A binder that settles on a β-sheet must cover exposed hydrophobic side chains while accommodating the charged and polar groups between them, which are costly to strip of water. The NTF2 fold immunity protein from the Chryseobacterium group poses this problem: its strands display phenylalanine, isoleucine and valine alongside lysine, glutamate and asparagine.

The target sequence is: MKIYLFFLLIVLSCNKKEEVSKYNYQNLSGQEKSQKAIEIAEEKFNEVYGKETMAKEQPLKAKKINDSVWFVSGTFNSKGFGGVAFGEVDVKNQRVIKYSHGE

We begin with an 82-residue minibinder: SEEEEDEEELKKFNLEEIKKKVGSPTAVIMESVATGEDDDDDDGFYFYRRSLLKEASKHKDPKVRRFAALLLRKLIRKKARQ

Structure prediction before any mutation:
């Protein structure tokens, strides 16, 4: 009897953790907005430049430009061997406004 | 010196007038470079700022073009000293 109850509770706990949070820009902290900007930009950069290229330019960093727009860039790891991906991210509307790869 | 002449010329521009003629990211970057308040030596941010100033140096308004060109030189000099 006790064993069946315990096993049931474990199964229920395992099923709870995949709930998708609704996006609520108004409630994001600055740090959460920064991380969100990185995530949005990374998806676009991987699509446009490829995961292999973007792996060489990790980590991505974000800097606030205004209330909803964040600058995101990769890390330059090779002197004289090209630039890094960078872009403008609208975190409020969850889209990349502009992107480029320097050099 | 060229740098001293550039800085004296920069003082003659009306920053608020210029900011109204360019987009928000460019306006923020122009003010940051002009005032020298951002000492971030991040290479990605340097390329971003350089890219925006190069674009603005081709603006339709000659005041914007000249102001952007001076700021571009200032940004490059600052990077070279790092």
């Amino acid at each position: 009897m006790k064993i069946y109850l315990f096993f049931l509770l474990i199964v229920l706990s395992c099923n709870k953790k995949e709930e998708v949070s609704k996006y609520n820009y108004q409630n994001l902290s600055g740090q959460e907005k920064s991380q969100k900007a990185i995530e949005i930009a990374e998806e676009k950069f991987n699509e446009v430049y490829g995961k292999e290229t973007m792996a060489k330019e990790q980590p991505l960093k974000a800097k606030k430009i205004n209330d909803s727009v964040w600058f995101v860039s990769g890390t330059f790891n090779s002197k004289g061997f090209g630039g890094v991906a960078f872009g403008e991210v609208d975190v409020k509307n969850q889209r990349v406004i502009k992107y480029s790869h320097g050099e | 010196s060229e740098e001293e002449e550039d800085e004296e010329e920069l003082k003659k521009f009306n920053l608020e007038e210029i900011k109204k003629k360019v987009g928000s990211p460019t306006a923020v970057i122009m003010e940051s470079v002009a005032t020298g308040e951002d000492d971030d030596d991040d290479d990605g941010f340097y390329f971003y700022r350089r890219s925006l100033l190069k674009e603005a140096s081709k603006h339709k308004d000659p005041k914007v073009r000249r102001f952007a060109a001076l700021l571009l030189r200032k940004l490059i000099r600052k990077k070279a000293r790092q």

All structures and binding changes here are computational predictions, not observations. Each step mutates the template, meaning the best design so far, and is judged against it.

The predicted outcome of the first step, p.Glu55Met, is a loss of binding. A carboxylate in binder helix 4 gives way to a flexible, nonpolar side chain. Neither the starting design nor the variant can be placed reliably on the target, so no contact explains the loss. The starting design remains the template.

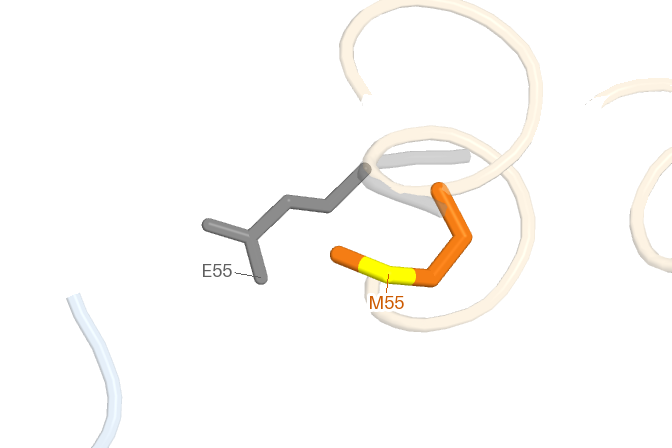
The p.Glu55Met site, with the old binder laid onto the new pose, the old side chain gray and the new one orange; target residues, blue in close-ups, are too distant to be drawn here. Each close-up shows one of several predicted models, with close polar atoms joined by dashes; the text follows the consensus of the predictions, so the two can differ.

In step two, p.Val28Lys yields a binder expected to grip the target less firmly than the template does. A small, branched hydrophobic residue in helix 3 becomes long and positively charged. With the binding geometry uncertain before and after, we cannot say which property matters. The mutation is dropped.

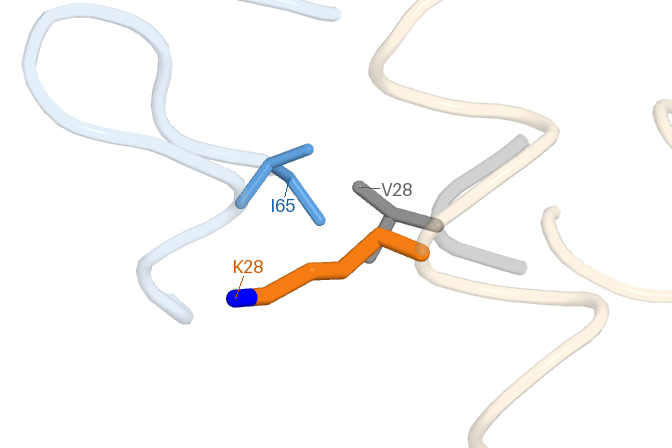
The p.Val28Lys site with target Ile65.

The p.Glu55Ser variant of step three looks, as modelled, neither better nor worse than the template. Binder position 55 thus accepts a small polar residue more readily than methionine, although there is still no dependable interface to tell us why. The template keeps its glutamate.

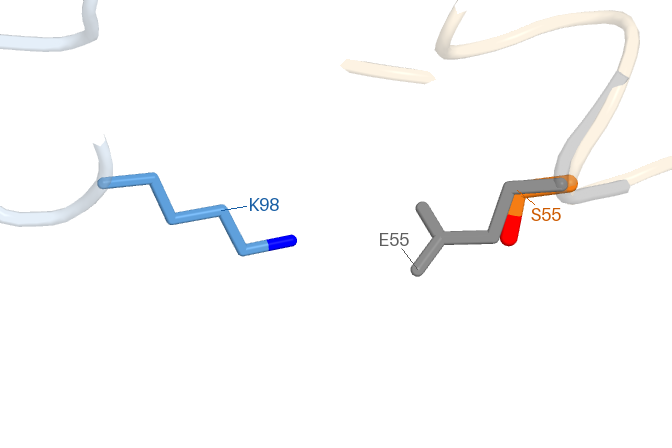
The p.Glu55Ser site with target Lys98.

In the p.Gly44Ala variant, step four, the predicted interaction is greatly strengthened. The binder now adopts a well-defined position, with Ala44 of helix 4 resting against target Phe86. Alanine favors a helix more than glycine does, and its methyl group offers a small nonpolar surface to the aromatic ring, so it may both steady the helix and improve the fit. This variant becomes the template.

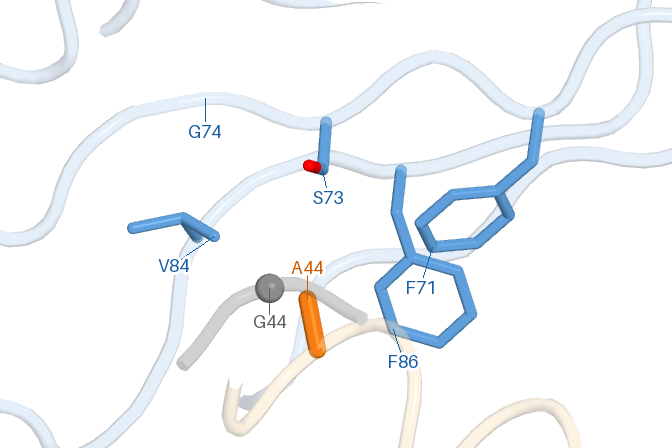
The p.Gly44Ala site with target Phe71, Ser73, Gly74, Val84 and Phe86.

Step five alters the binder by p.Pro25Ala + p.Val28Thr, and its computed grip tightens. Both positions lie in helix 3. Binder Pro25 leans on target Glu88, whereas Ala25 only grazes target Ile65, Asn66, Val69 and Glu88. Binder Thr28 retains valine's contact with target Ile65 while adding a hydroxyl. The pair may suit this partly polar patch better, but neither mutation can be credited separately. Both are carried forward.

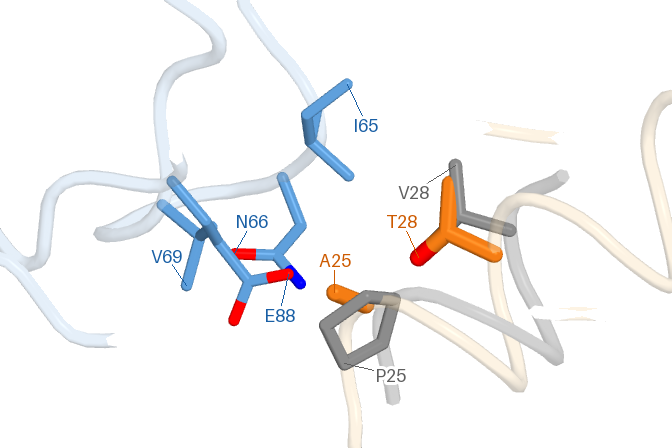
The p.Pro25Ala + p.Val28Thr sites with target Ile65, Asn66, Val69 and Glu88.

The outcome of step six, p.Leu10Ile + p.Ser32Glu, is a large predicted loss of binding. Neither position, in helices 1 and 3 respectively, makes a lasting target contact before or after. Elsewhere, binder Asp41 gains a salt bridge to target Lys63, but binder Arg49 also brings its positive charge near that lysine. An indirect shift of the interface is plausible, though we cannot assign it to either mutation. Both are discarded.

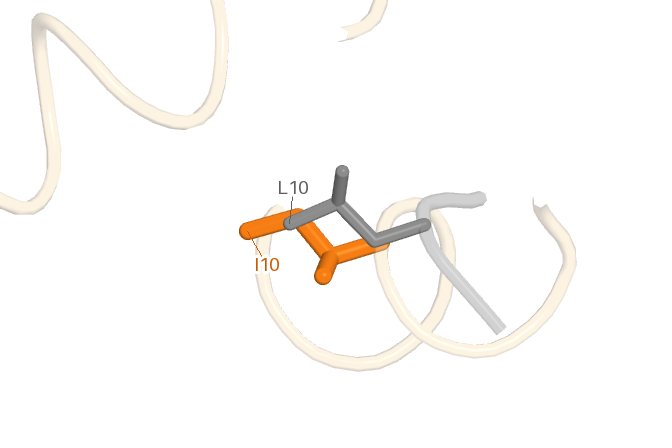
The p.Leu10Ile site, with no target residue near enough to be drawn.

In step seven, p.Ala25Phe yields a binder predicted to hold the target far less firmly. The template's alanine lies just within reach of target Ile65, Asn66, Val69 and Glu88; with phenylalanine, the complex is no longer well defined. The likely inference is that a rigid aromatic ring needs more room than this spot offers. Alanine stays.

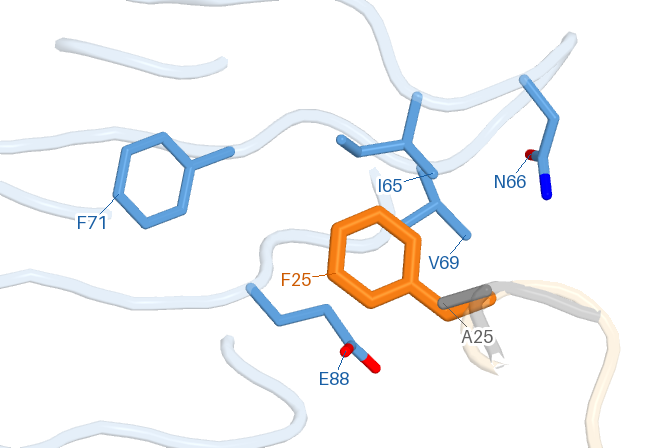
The p.Ala25Phe variant laid onto the template's pose, with target Ile65, Asn66, Val69, Phe71 and Glu88.

The p.Phe45Met variant of step eight looks like a much worse binder in the prediction. Binder Phe45, in helix 4, sits against target Lys63, Ile65 and Phe71, and methionine reaches the same partners. Binder Ala44 and Tyr48 even gain contacts with target Phe71 and Ile65 respectively, while binder Arg49 again approaches target Lys63. That repulsion may contribute, and a flexible thioether probably fills the space less well than a flat ring. Notice that having the same neighbors does not guarantee the same fit. The template is unchanged.

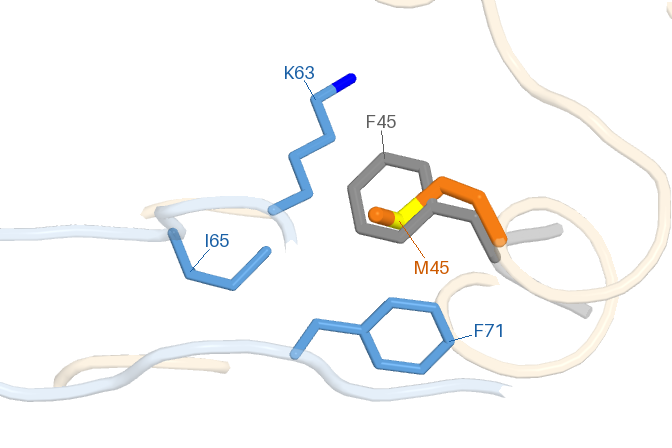
The p.Phe45Met site with target Lys63, Ile65 and Phe71.

In the p.Ala25Val variant, step nine, the modelled interaction is preserved. Valine exchanges alanine's glancing contacts for closer packing against target Ile65 and Val69. Binder position 25 evidently has room for a modest branched side chain, but the hydrophobic contact brings no clear benefit, perhaps because valine is less suited to a helix. We continue with alanine.

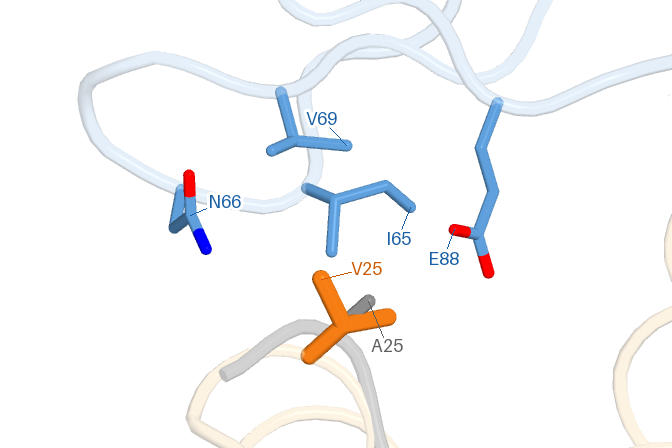
The p.Ala25Val site with target Ile65, Asn66, Val69 and Glu88.

Step ten alters the binder by p.Tyr48Ile, and its predicted grip loosens sharply. Tyr48, in helix 4, lies against target Phe71, Phe86 and Glu88 and forms a hydrogen bond to that glutamate. Tyrosine thereby answers both sides of the site's chemistry, offering a ring to the aromatic residues and a hydroxyl to the carboxylate. Isoleucine has neither, which probably explains why the variant finds no convincing placement. Tyrosine is retained.

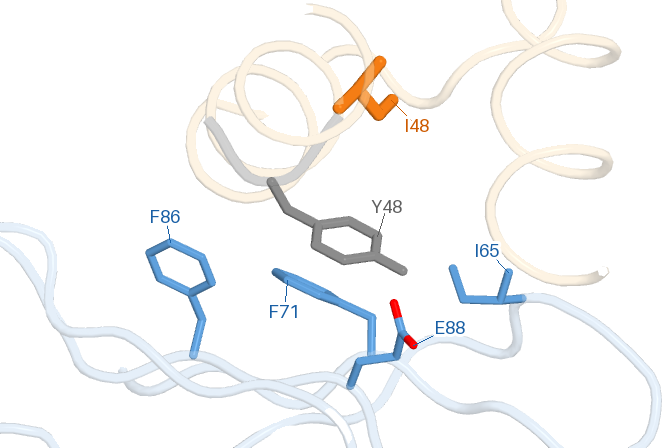
The p.Tyr48Ile variant laid onto the template's pose, with target Ile65, Phe71, Phe86 and Glu88.

The computed outcome of step eleven, p.Phe45Pro, is a large loss of binding. The ring that covers target Lys63, Ile65 and Phe71 is removed, and the binder's position becomes uncertain. Proline also lacks a backbone amide hydrogen and may distort helix 4, so packing and helix geometry could both suffer. The mutation is not kept.

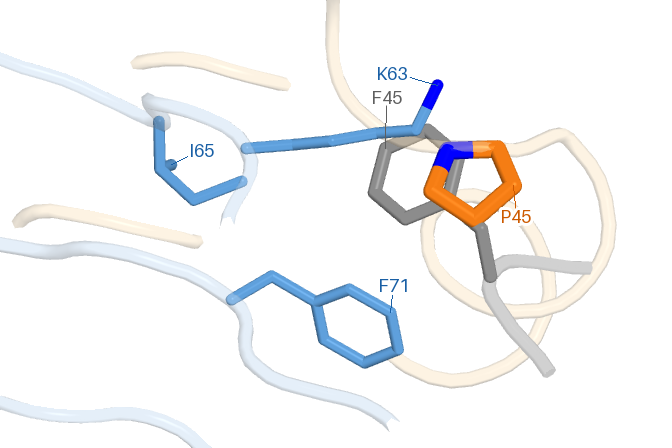
The p.Phe45Pro site with target Lys63, Ile65 and Phe71.

In step twelve, p.Ala25Ser + p.Glu55Ala yields a binder expected to grip much less firmly. Serine adds polarity where alanine brushes the patch around target Ile65 and Val69, and the second mutation removes the carboxylate that forms a salt bridge with target Lys98. No reliable complex remains. The lost bridge is a tempting explanation, but the mutations are not separated here, and the earlier tolerance of serine at position 55 belongs to a design without a settled interface. The template stands.

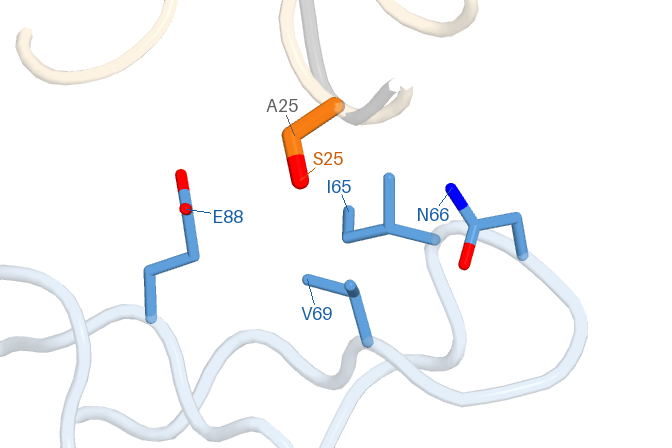
The p.Ala25Ser site, with the variant laid onto the template's pose beside target Ile65, Asn66, Val69 and Glu88.

The p.Phe47Gln variant of step thirteen looks, as modelled, like a better binder than the template. Binder Phe47, in helix 4, has no consistent target partner, whereas glutamine settles against target Phe86. Binder Asp40 also gains packing against target Lys63. Glutamine can lay its methylene groups or flat amide against a ring while remaining compatible with water, which may suit the border of a hydrophobic patch. This variant becomes the template.

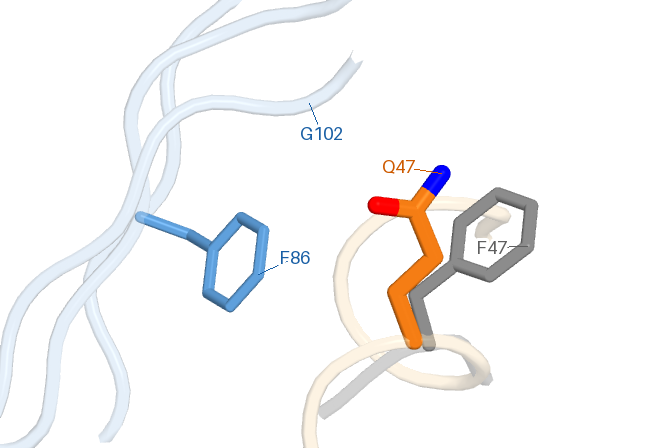
The p.Phe47Gln site with target Phe86 and Gly102.

In the p.Asp42Asn + p.Ser51Met variant, step fourteen, the predicted interaction is greatly weakened. Asp42, in a binder loop, forms a salt bridge with target Lys61 that neutral asparagine cannot reproduce. Ser51, in helix 4, has no persistent target contact. The double mutant lacks a trustworthy binding geometry, and this step alone cannot apportion the loss. Neither mutation is adopted.

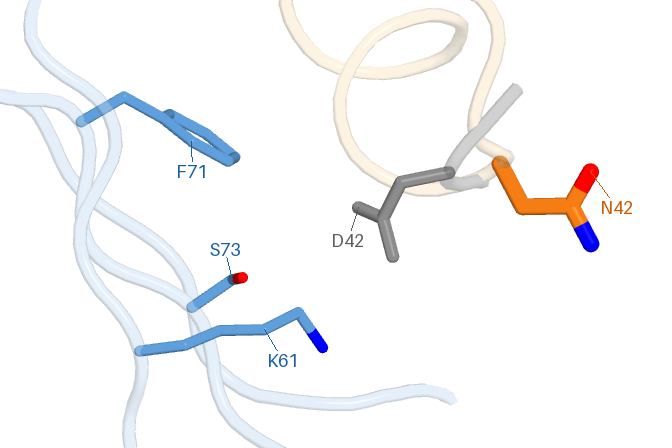
The p.Asp42Asn site, with the variant laid onto the template's pose beside target Lys61, Phe71 and Ser73.

Step fifteen alters the binder by p.Ser51Met alone, and its computed grip loosens greatly. The complex is again poorly defined. Serine has no regular target partner to lose, so contacts do not explain the result; perhaps the longer side chain disturbs the seating of helix 4. Since methionine suffices for a large loss, the preceding step does not establish the value of binder Asp42. Serine stays.

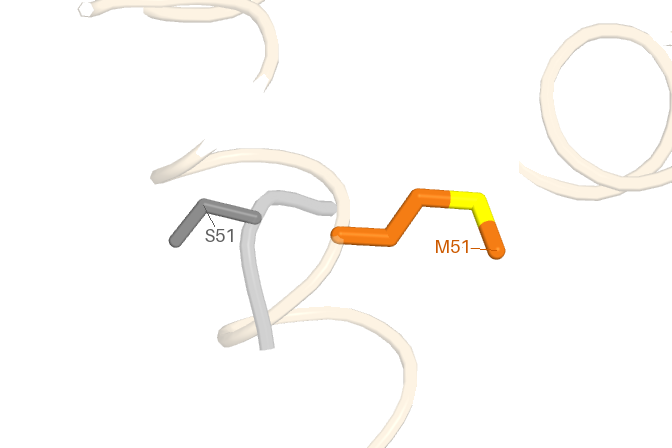
The p.Ser51Met site, with no target residue near enough to be drawn.

The outcome of step sixteen, p.Phe45Val, is a large loss of predicted binding. Valine still meets target Lys63 and Phe71 but no longer reaches Ile65. Binder Ala44 moves its contact from target Phe86 to Phe71, binder Tyr48 loses target Phe86, and binder Leu52 loses target Lys98. In helix 3, Ala25 gains packing against target Val69 and Thr28 a hydrogen bond to target Asn66, without making up the difference. The shorter side chain seems to let the binder shift away from Phe86, and the mutation is rejected.

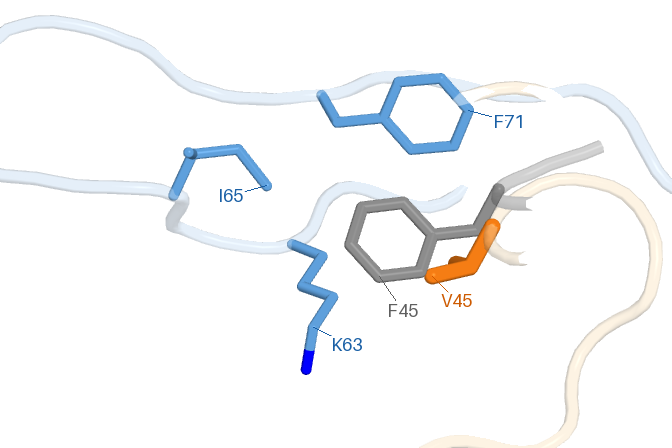
The p.Phe45Val site with target Lys63, Ile65 and Phe71.

The best design overall is the template from step thirteen, carrying p.Pro25Ala + p.Val28Thr + p.Gly44Ala + p.Phe47Gln. It is predicted to bind far better than the starting design, with a confidently modelled interface.

Its sequence is: SEEEEDEEELKKFNLEEIKKKVGSATATIMESVATGEDDDDDDAFYQYRRSLLKEASKHKDPKVRRFAALLLRKLIRKKARQ

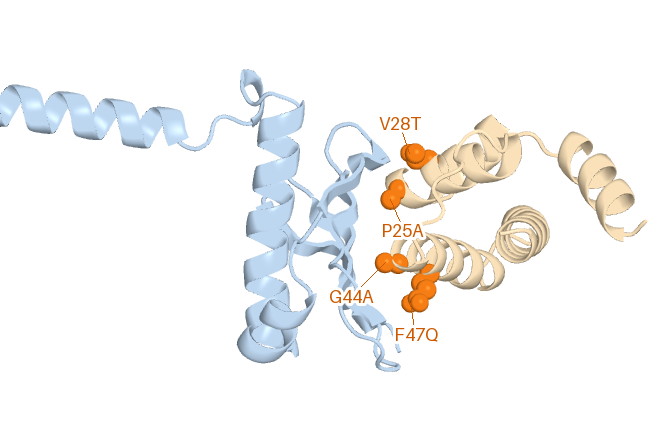
The final complex, with the target pale blue, the binder pale orange and the side chains that differ from the start as orange spheres.

For this target, the predictions favor an interface carried by binder helix 4 and centered on aromatic residues: Phe45 against target Lys63, Ile65 and Phe71, and Tyr48 across target Phe71 and Phe86 with a hydrogen bond to Glu88. Beside target Phe86, they prefer alanine to glycine at binder position 44 and glutamine to phenylalanine at 47. Helix 3 contributes compact side chains, with alanine or valine at 25, Thr28 against target Ile65, and Ser24 hydrogen bonded to target Asn66.

Around this center, binder Asp40, Asp42 and Glu55 pair with target Lys63, Lys61 and Lys98 respectively, and binder Leu52 also rests on Lys98, although the separate worth of these contacts is untested. The predictions argue against giving up the rings at binder positions 45 and 48, placing phenylalanine at 25 or methionine at 51, and, more tentatively, bringing positive charge close to target Lys63.